# A minibinder against a PAAR domain-containing protein

The binder covers a strand edge of its target, a PAAR domain-containing protein, together with the nonpolar patch beside it and several bordering loops. All structures and outcomes here are computed predictions, and none comes from an experiment.

Target sequence: MSRPYITIGSPTTGGGKVITANRRFLINGKAIACVGDKATCPTHKTVATIIAGDNHMLVMGKAAAQHNSPLSCGCKCIADQSLTVGNN

Starting binder, 66 residues: QSPDEIAKSRGFEFVAQHKKKDSNSTIYIYVNDKIERYLFFLDYGNGSPPKRLEAKDFSAFEKLAQ

Here is the predicted structure of the unmutated complex.
Amino acid sequence: MSRPYITIGSPTTGGGKVITANRRFLINGKAIACVGDKATCPTHKTVATIIAGDNHMLVMGKAAAQHNSPLSCGCKCIADQSLTVGNN
Amino acid sequence: QSPDEIAKSRGFEFVAQHKKKDSNSTIYIYVNDKIERYLFFLDYGNGSPPKRLEAKDFSAFEKLAQ
């Protein structure tokens, strides 16, 4: 099953949200987030980095983040939209 | 004319590519921010002319990537 992509503002399991993304690539009007993008994390009291994503979907050379993509703090991204691409 | 030349002549810029696992096909994704449109090229990786799709949003990509 494919996993939906992450966009700016998407929630995290740590109660945070994704705060950076690539504004050149929009899904339903929201910029797509990739490996290297940042999310807030209230649980870990830090700004975390998305550390892995879909290596088959490169946005300006960076893997697009998906539902459950890990953050550097140990939390995970939660998709708030349903658009995916085929099986990975 | 290459897909990149066609896209750039129409004000599109390359932003993403998608390669389906275990496939020779690649989808090249271009955007024109001024008119808010996407231009997709499906390159089959076998010398066939690429399939071209222009759409107002990314959702058309899902159909092309299947």

The binder's first strand forms backbone hydrogen bonds with target H56, L58 and M60. Its strands and second helix cover target F25, I27, M57 and V85, while binder E13 and D33 form salt bridges with target R24. Each design is made from, and compared with, the reference: the best design so far, initially the starting binder.

## F14K + F61W

Variant F14K + F61W is predicted to lower affinity. In the reference, binder F14 on the first strand only grazes target M60, while F61 on the second helix rests against target M57 and V85. The variant has no reliably modelled pose, so its contacts are unknown. Tryptophan may be too bulky here, though either replacement could be responsible.

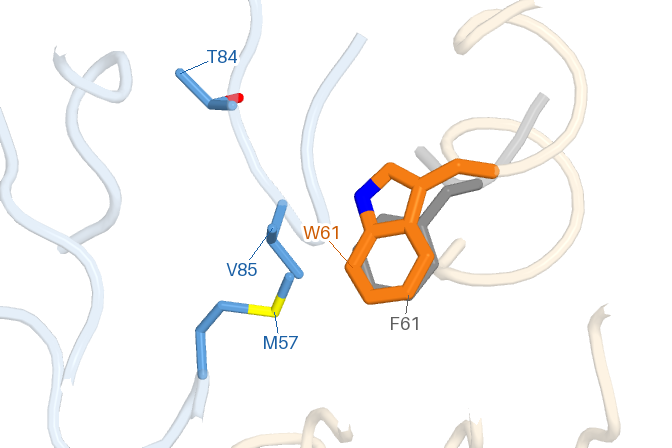
F61W beside target M57, T84 and V85, with the old side chain gray, the new one orange and target residues blue. The close-ups each come from a single predicted structure, whose polar contacts are dashed; a bond that most other predictions lack is treated as absent in the text.

## V15F + I29V

The V15F + I29V design is classified by prediction as affinity-reducing. Binder V15 on the first strand nestles against target R24, F25 and M60, and I29 on the second meets target F25 and M57. The variant cannot be placed with confidence. A ring at 15 may crowd the paired strands, while the shorter valine at 29 may cover less of the nonpolar patch.

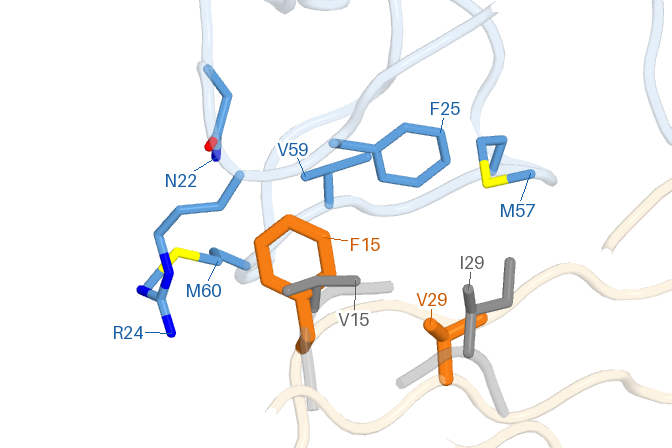
V15F + I29V among target R24, F25, M57 and M60.

## D33E + K63D

The expectation is that D33E + K63D leaves binding about unchanged, and the reference stays. In its binder loop, E33 keeps the salt bridge that D33 makes with target R24, suggesting that either acid can reach the arginine. Binder position 63, on the second helix, has no lasting target contact as lysine or aspartate.

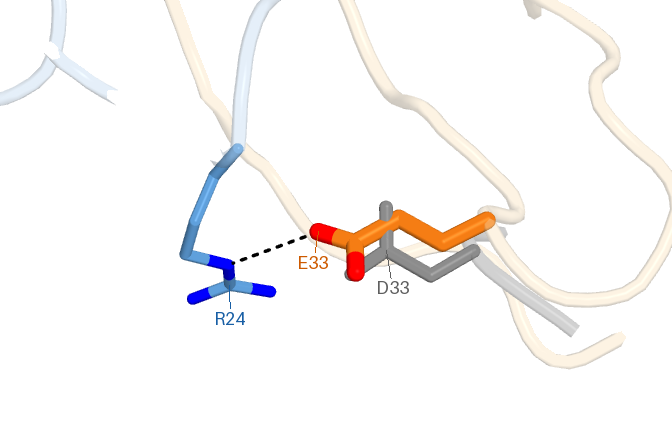
D33E next to target R24.

## A16D + Q17I

Carrying A16D + Q17I, the binder is predicted to be greatly impaired in binding. On the reference's first strand, A16 lies against target F25 and V59, and Q17 pairs its backbone with target L58. No dependable pose emerges for the variant. Burying a charge against nonpolar side chains is a plausible cost, but the effect of A16D is not separated from that of Q17I.

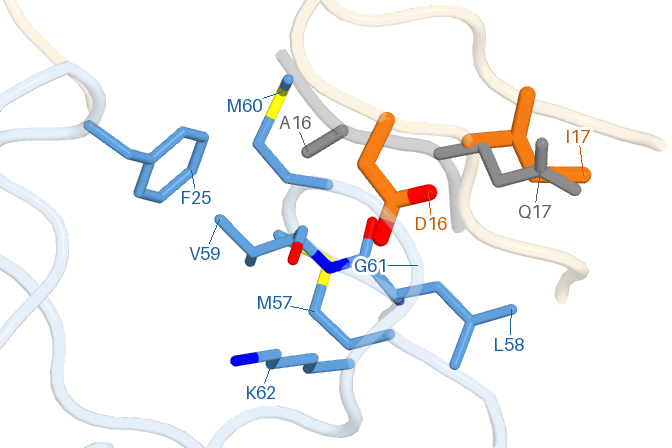
A16D + Q17I laid onto the reference's pose, near target F25, L58 and V59.

## V15L + F58D

With V15L + F58D, the binder is expected to bind more tightly, and this design becomes the reference. Binder L15 retains valine's contacts with target R24, F25 and M60, including the backbone hydrogen bond to M60. On the second helix, F58 covers target F25, I27, M57 and L83, whereas D58 only skims L26, I27 and N28.

Elsewhere, binder Y38 gains a hydrogen bond to the backbone of target R24, and binder E62 loses its hold on target T84. Leucine may fill its site better, but neither replacement is tested alone, and the contacts do not explain why losing the phenylalanine's packing is tolerated.

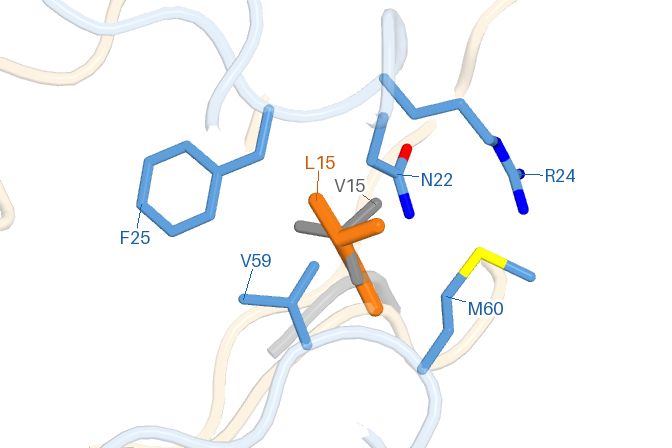
V15L beside target R24, F25 and M60.

## L15F + Q17T

Versus the reference, L15F + Q17T is predicted to be much the weaker binder. Both positions belong to the strand pairing, binder L15 bonding to the backbone of target M60 and Q17 to that of L58. The variant's placement is uncertain. Phenylalanine at 15 again accompanies a loss, which suggests that a rigid ring fits poorly, although threonine may contribute.

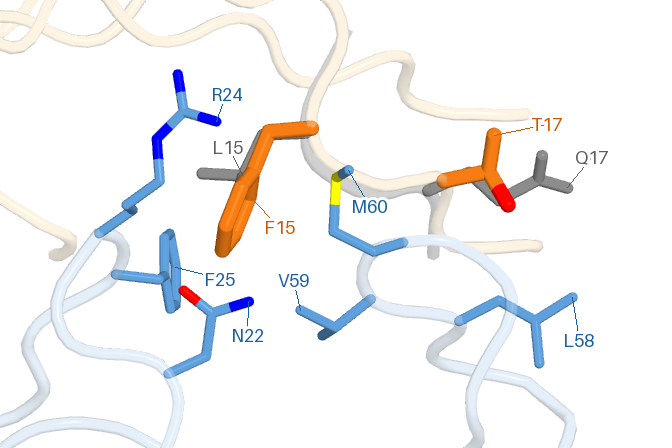
L15F + Q17T with target R24, F25, L58 and M60.

## Y38F + K63E

Variant Y38F + K63E is computed to lower affinity sharply. Binder Y38, on the third strand, hydrogen-bonds to the backbone of target R24 and L26, while K63 has no stable contact. No trustworthy pose is available afterwards. Phenylalanine keeps the ring but lacks the hydroxyl, making the loss of those bonds the likelier cause.

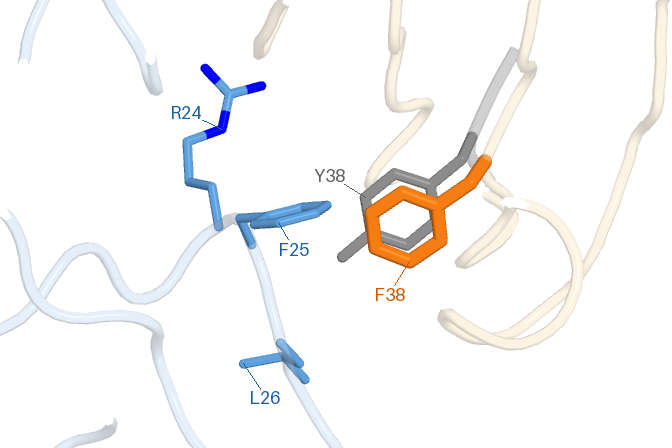
Y38F alongside target R24, F25 and L26.

## L15Y + E62K

For L15Y + E62K, the predicted classification is strongly affinity-reducing. Binder L15 sits against target R24, F25 and M60, whereas E62 on the second helix merely brushes target L83. The new contacts cannot be assigned reliably. Crowding by tyrosine would agree with the phenylalanine designs, though the charge reversal at 62 may also matter.

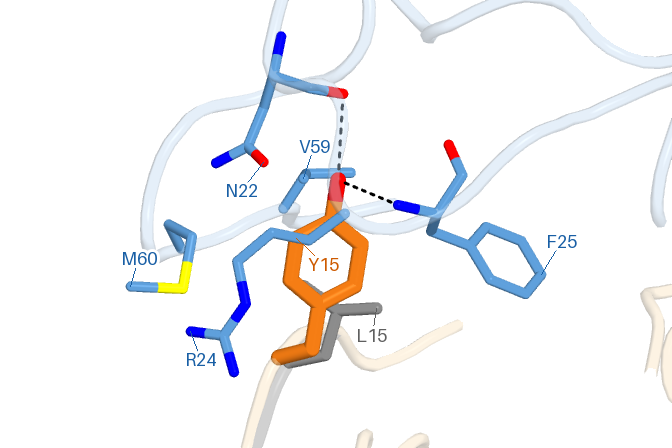
L15Y near target R24, F25 and M60.

## L15W + K63I

The prediction is that L15W + K63I weakens binding greatly. The largest aromatic side chain replaces the binder leucine that meets target R24, F25 and M60, and the variant finds no convincing pose. Since binder K63 has no persistent partner on the target, excess bulk at 15 is the more natural explanation.

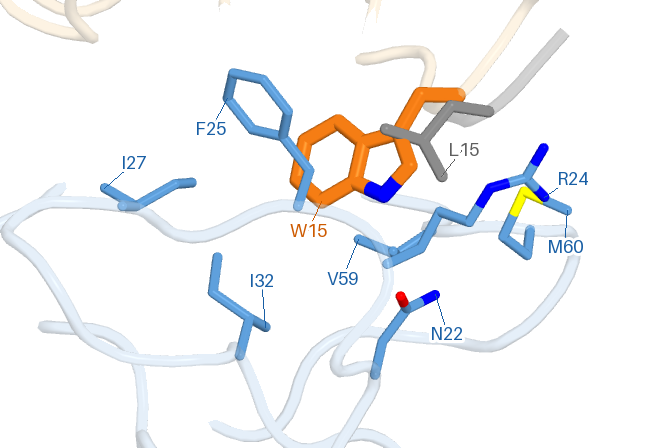
L15W amid target R24, F25, I27, I32 and M60.

## Q17Y + Y38D

Carrying Q17Y + Y38D, the binder is severely impaired in modelled binding. In the reference, Q17 pairs with target L58 and Y38 bonds to the backbone of target R24 and L26. The variant's arrangement is unresolved. Aspartate is probably too short to stand in for tyrosine and cannot donate a side-chain hydrogen bond when charged. The share due to Q17Y is unknown.

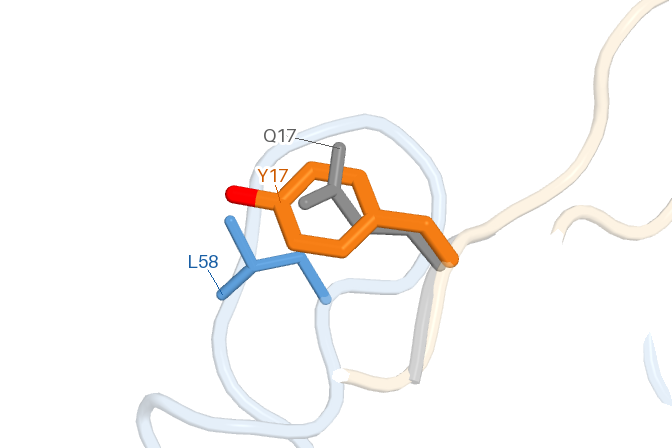
Q17Y next to target L58.

## Y38W + Q66L

With Y38W + Q66L, the binder is expected to bind far less tightly. Binder W38 makes only glancing contact with target R24, and tyrosine's hydrogen bonds to R24 and L26 are gone. The binder's last residue, 66, has no settled contact in either form. Binder Q17 gains packing against target L58, apparently too little to compensate. Aromatic character alone seems insufficient at 38.

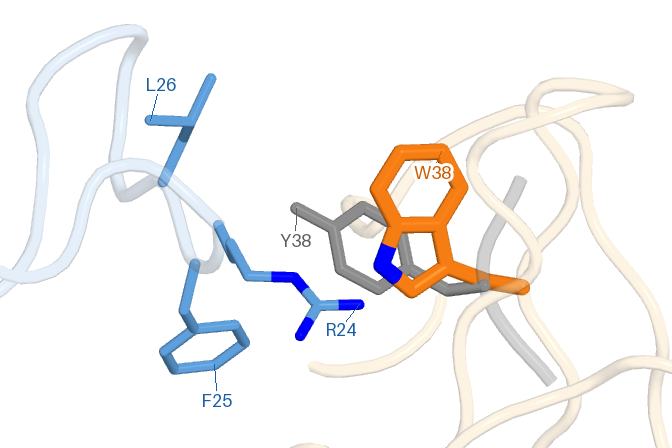
Y38W beside target R24, F25 and L26.

## D33E + E62V

Versus the reference, D33E + E62V is predicted to be much the stronger binder, and both replacements are carried forward. Binder E33 keeps the salt bridge with target R24 and now also lies against that residue. Where binder E62 hardly reaches target L83, V62 rests on T84. Binder D58 also gains packing against target I27 and hydrogen bonds to T84 and the backbone of N28.

A compact valine may suit the threonine's methyl group and let the helix settle. The neutral result for D33E + K63D points toward E62V, but that design has a different background, so the credit remains shared.

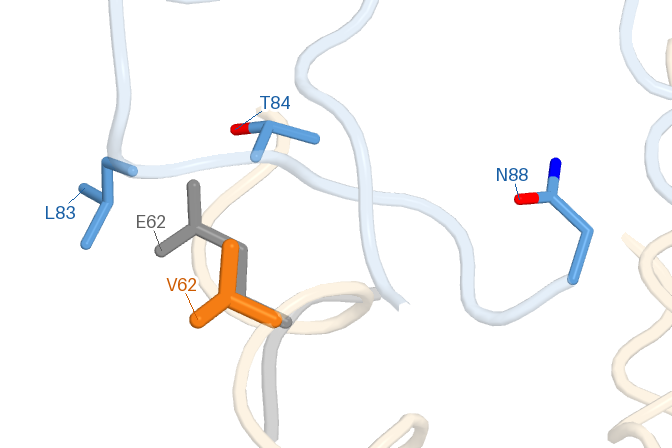
E62V with target L83, T84 and N88.

## L15K + F61Y

Variant L15K + F61Y is predicted to be strongly affinity-lowering. In the new reference, L15 still meets target R24, F25 and M60, and F61 lies against target Y5, M57 and T84. The variant is not confidently positioned. Lysine would bring a positive charge near target R24, and tyrosine would add a hydroxyl to a largely nonpolar contact. Either could be costly.

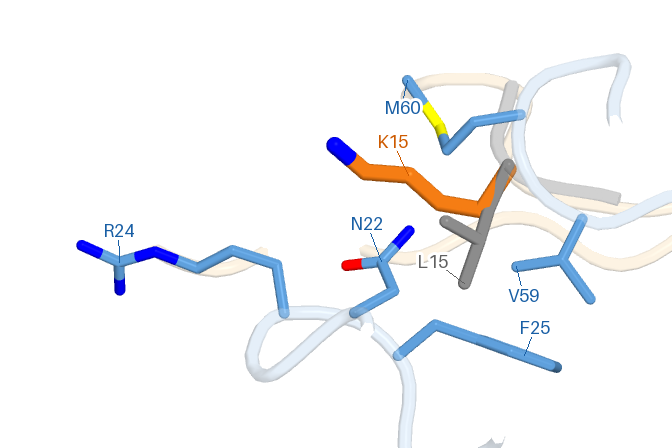
L15K near target R24, F25 and M60.

## L15M + K21H

The computed classification of L15M + K21H is sharply affinity-reducing. Binder M15 preserves leucine's contacts. In the loop after the first strand, K21 lies along target N87 and N88, but H21 only grazes S2 and N87. Binder D58, F61 and V62 all lose contact with target T84, while H18 and F61 pick up target V85. The helix's release of T84 may explain the loss, though it is unclear which replacement causes it.

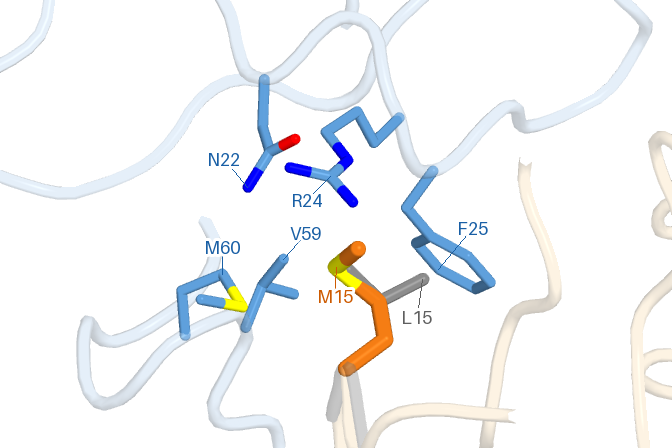
L15M among target R24, F25 and M60.

## V31W + V62N

The expectation is that V31W + V62N weakens binding. On the binder's second strand, W31 leans on target R24, which V31 scarcely reaches. Binder N62 stays against target T84 and adds a hydrogen bond to it. Binder E33 gains a salt bridge with target R23 but loses its packing against R24. These contacts do not readily explain the decline, although removing water from asparagine's amide may cost more than its bond returns.

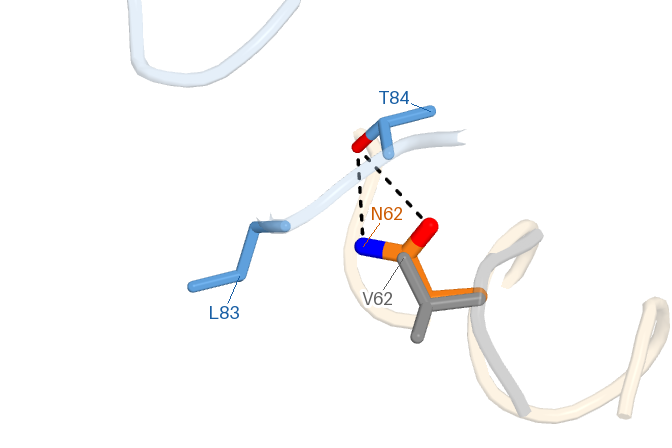
V62N beside target L83 and T84.

## D58W + F61T

Carrying D58W + F61T, the binder is predicted to bind far more weakly than the reference. Binder W58 spreads over target F25, I27, M57 and V85 and forms a backbone hydrogen bond with L26, but gives up aspartate's bonds to N28 and T84. Binder T61 keeps none of phenylalanine's contacts with target Y5, M57 and T84.

Binder D57 gains contacts with target I27 and N28, and H18 with target V85, while K21 leaves target N87 and V62 leaves target T84. The new packing apparently cannot replace the helix's former seating.

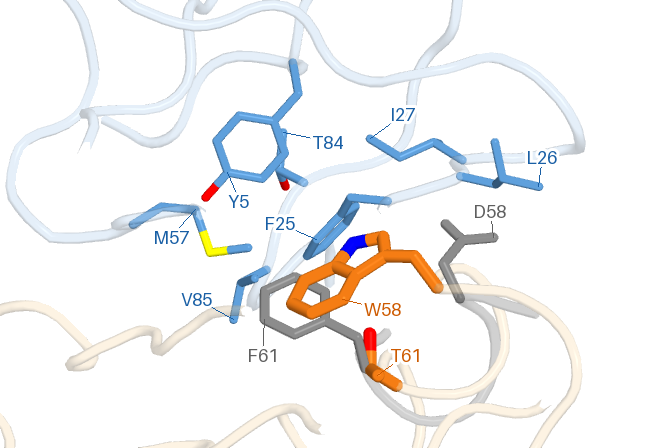
D58W + F61T with target Y5, F25, I27, M57, T84 and V85.

## V15L + D33E + F58D + E62V

The best design overall is the reference established by D33E + E62V, which also carries V15L + F58D. It is predicted to bind far better than the starting binder, with a confidently modelled interface.

Final sequence: QSPDEIAKSRGFEFLAQHKKKDSNSTIYIYVNEKIERYLFFLDYGNGSPPKRLEAKDDSAFVKLAQ

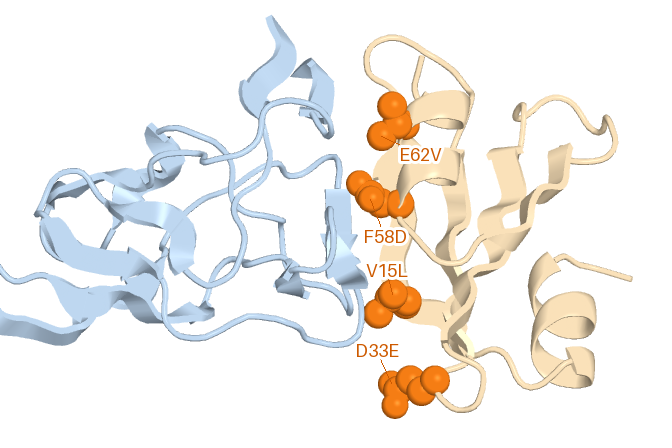
The whole final complex, with the target pale blue, the binder pale orange and the side chains of V15L + D33E + F58D + E62V as orange spheres.

## What this target wants from a binder

The predictions favor a strand whose backbone, at binder positions 15, 17 and 19, pairs with target M60, L58 and H56. Around target F25, they favor a medium aliphatic side chain at 15, preferably leucine, with small A16 and nonpolar I29. Binder Y38 supplies a hydroxyl for the backbone of target R24 and L26, and acids at binder 13 and 33 complement R24's charge.

On the second helix, the favored combination is D58 for hydrogen bonds to target N28 and T84, F61 for packing on target Y5, M57 and T84, and compact V62 against T84.

The predictions argue against aromatics or lysine at binder 15, a charge at 16, replacing Y38 or F61, and changes that draw the helix off target T84. Because replacements come in pairs throughout, these preferences are inferences, best supported at 15 and 38, where several designs agree.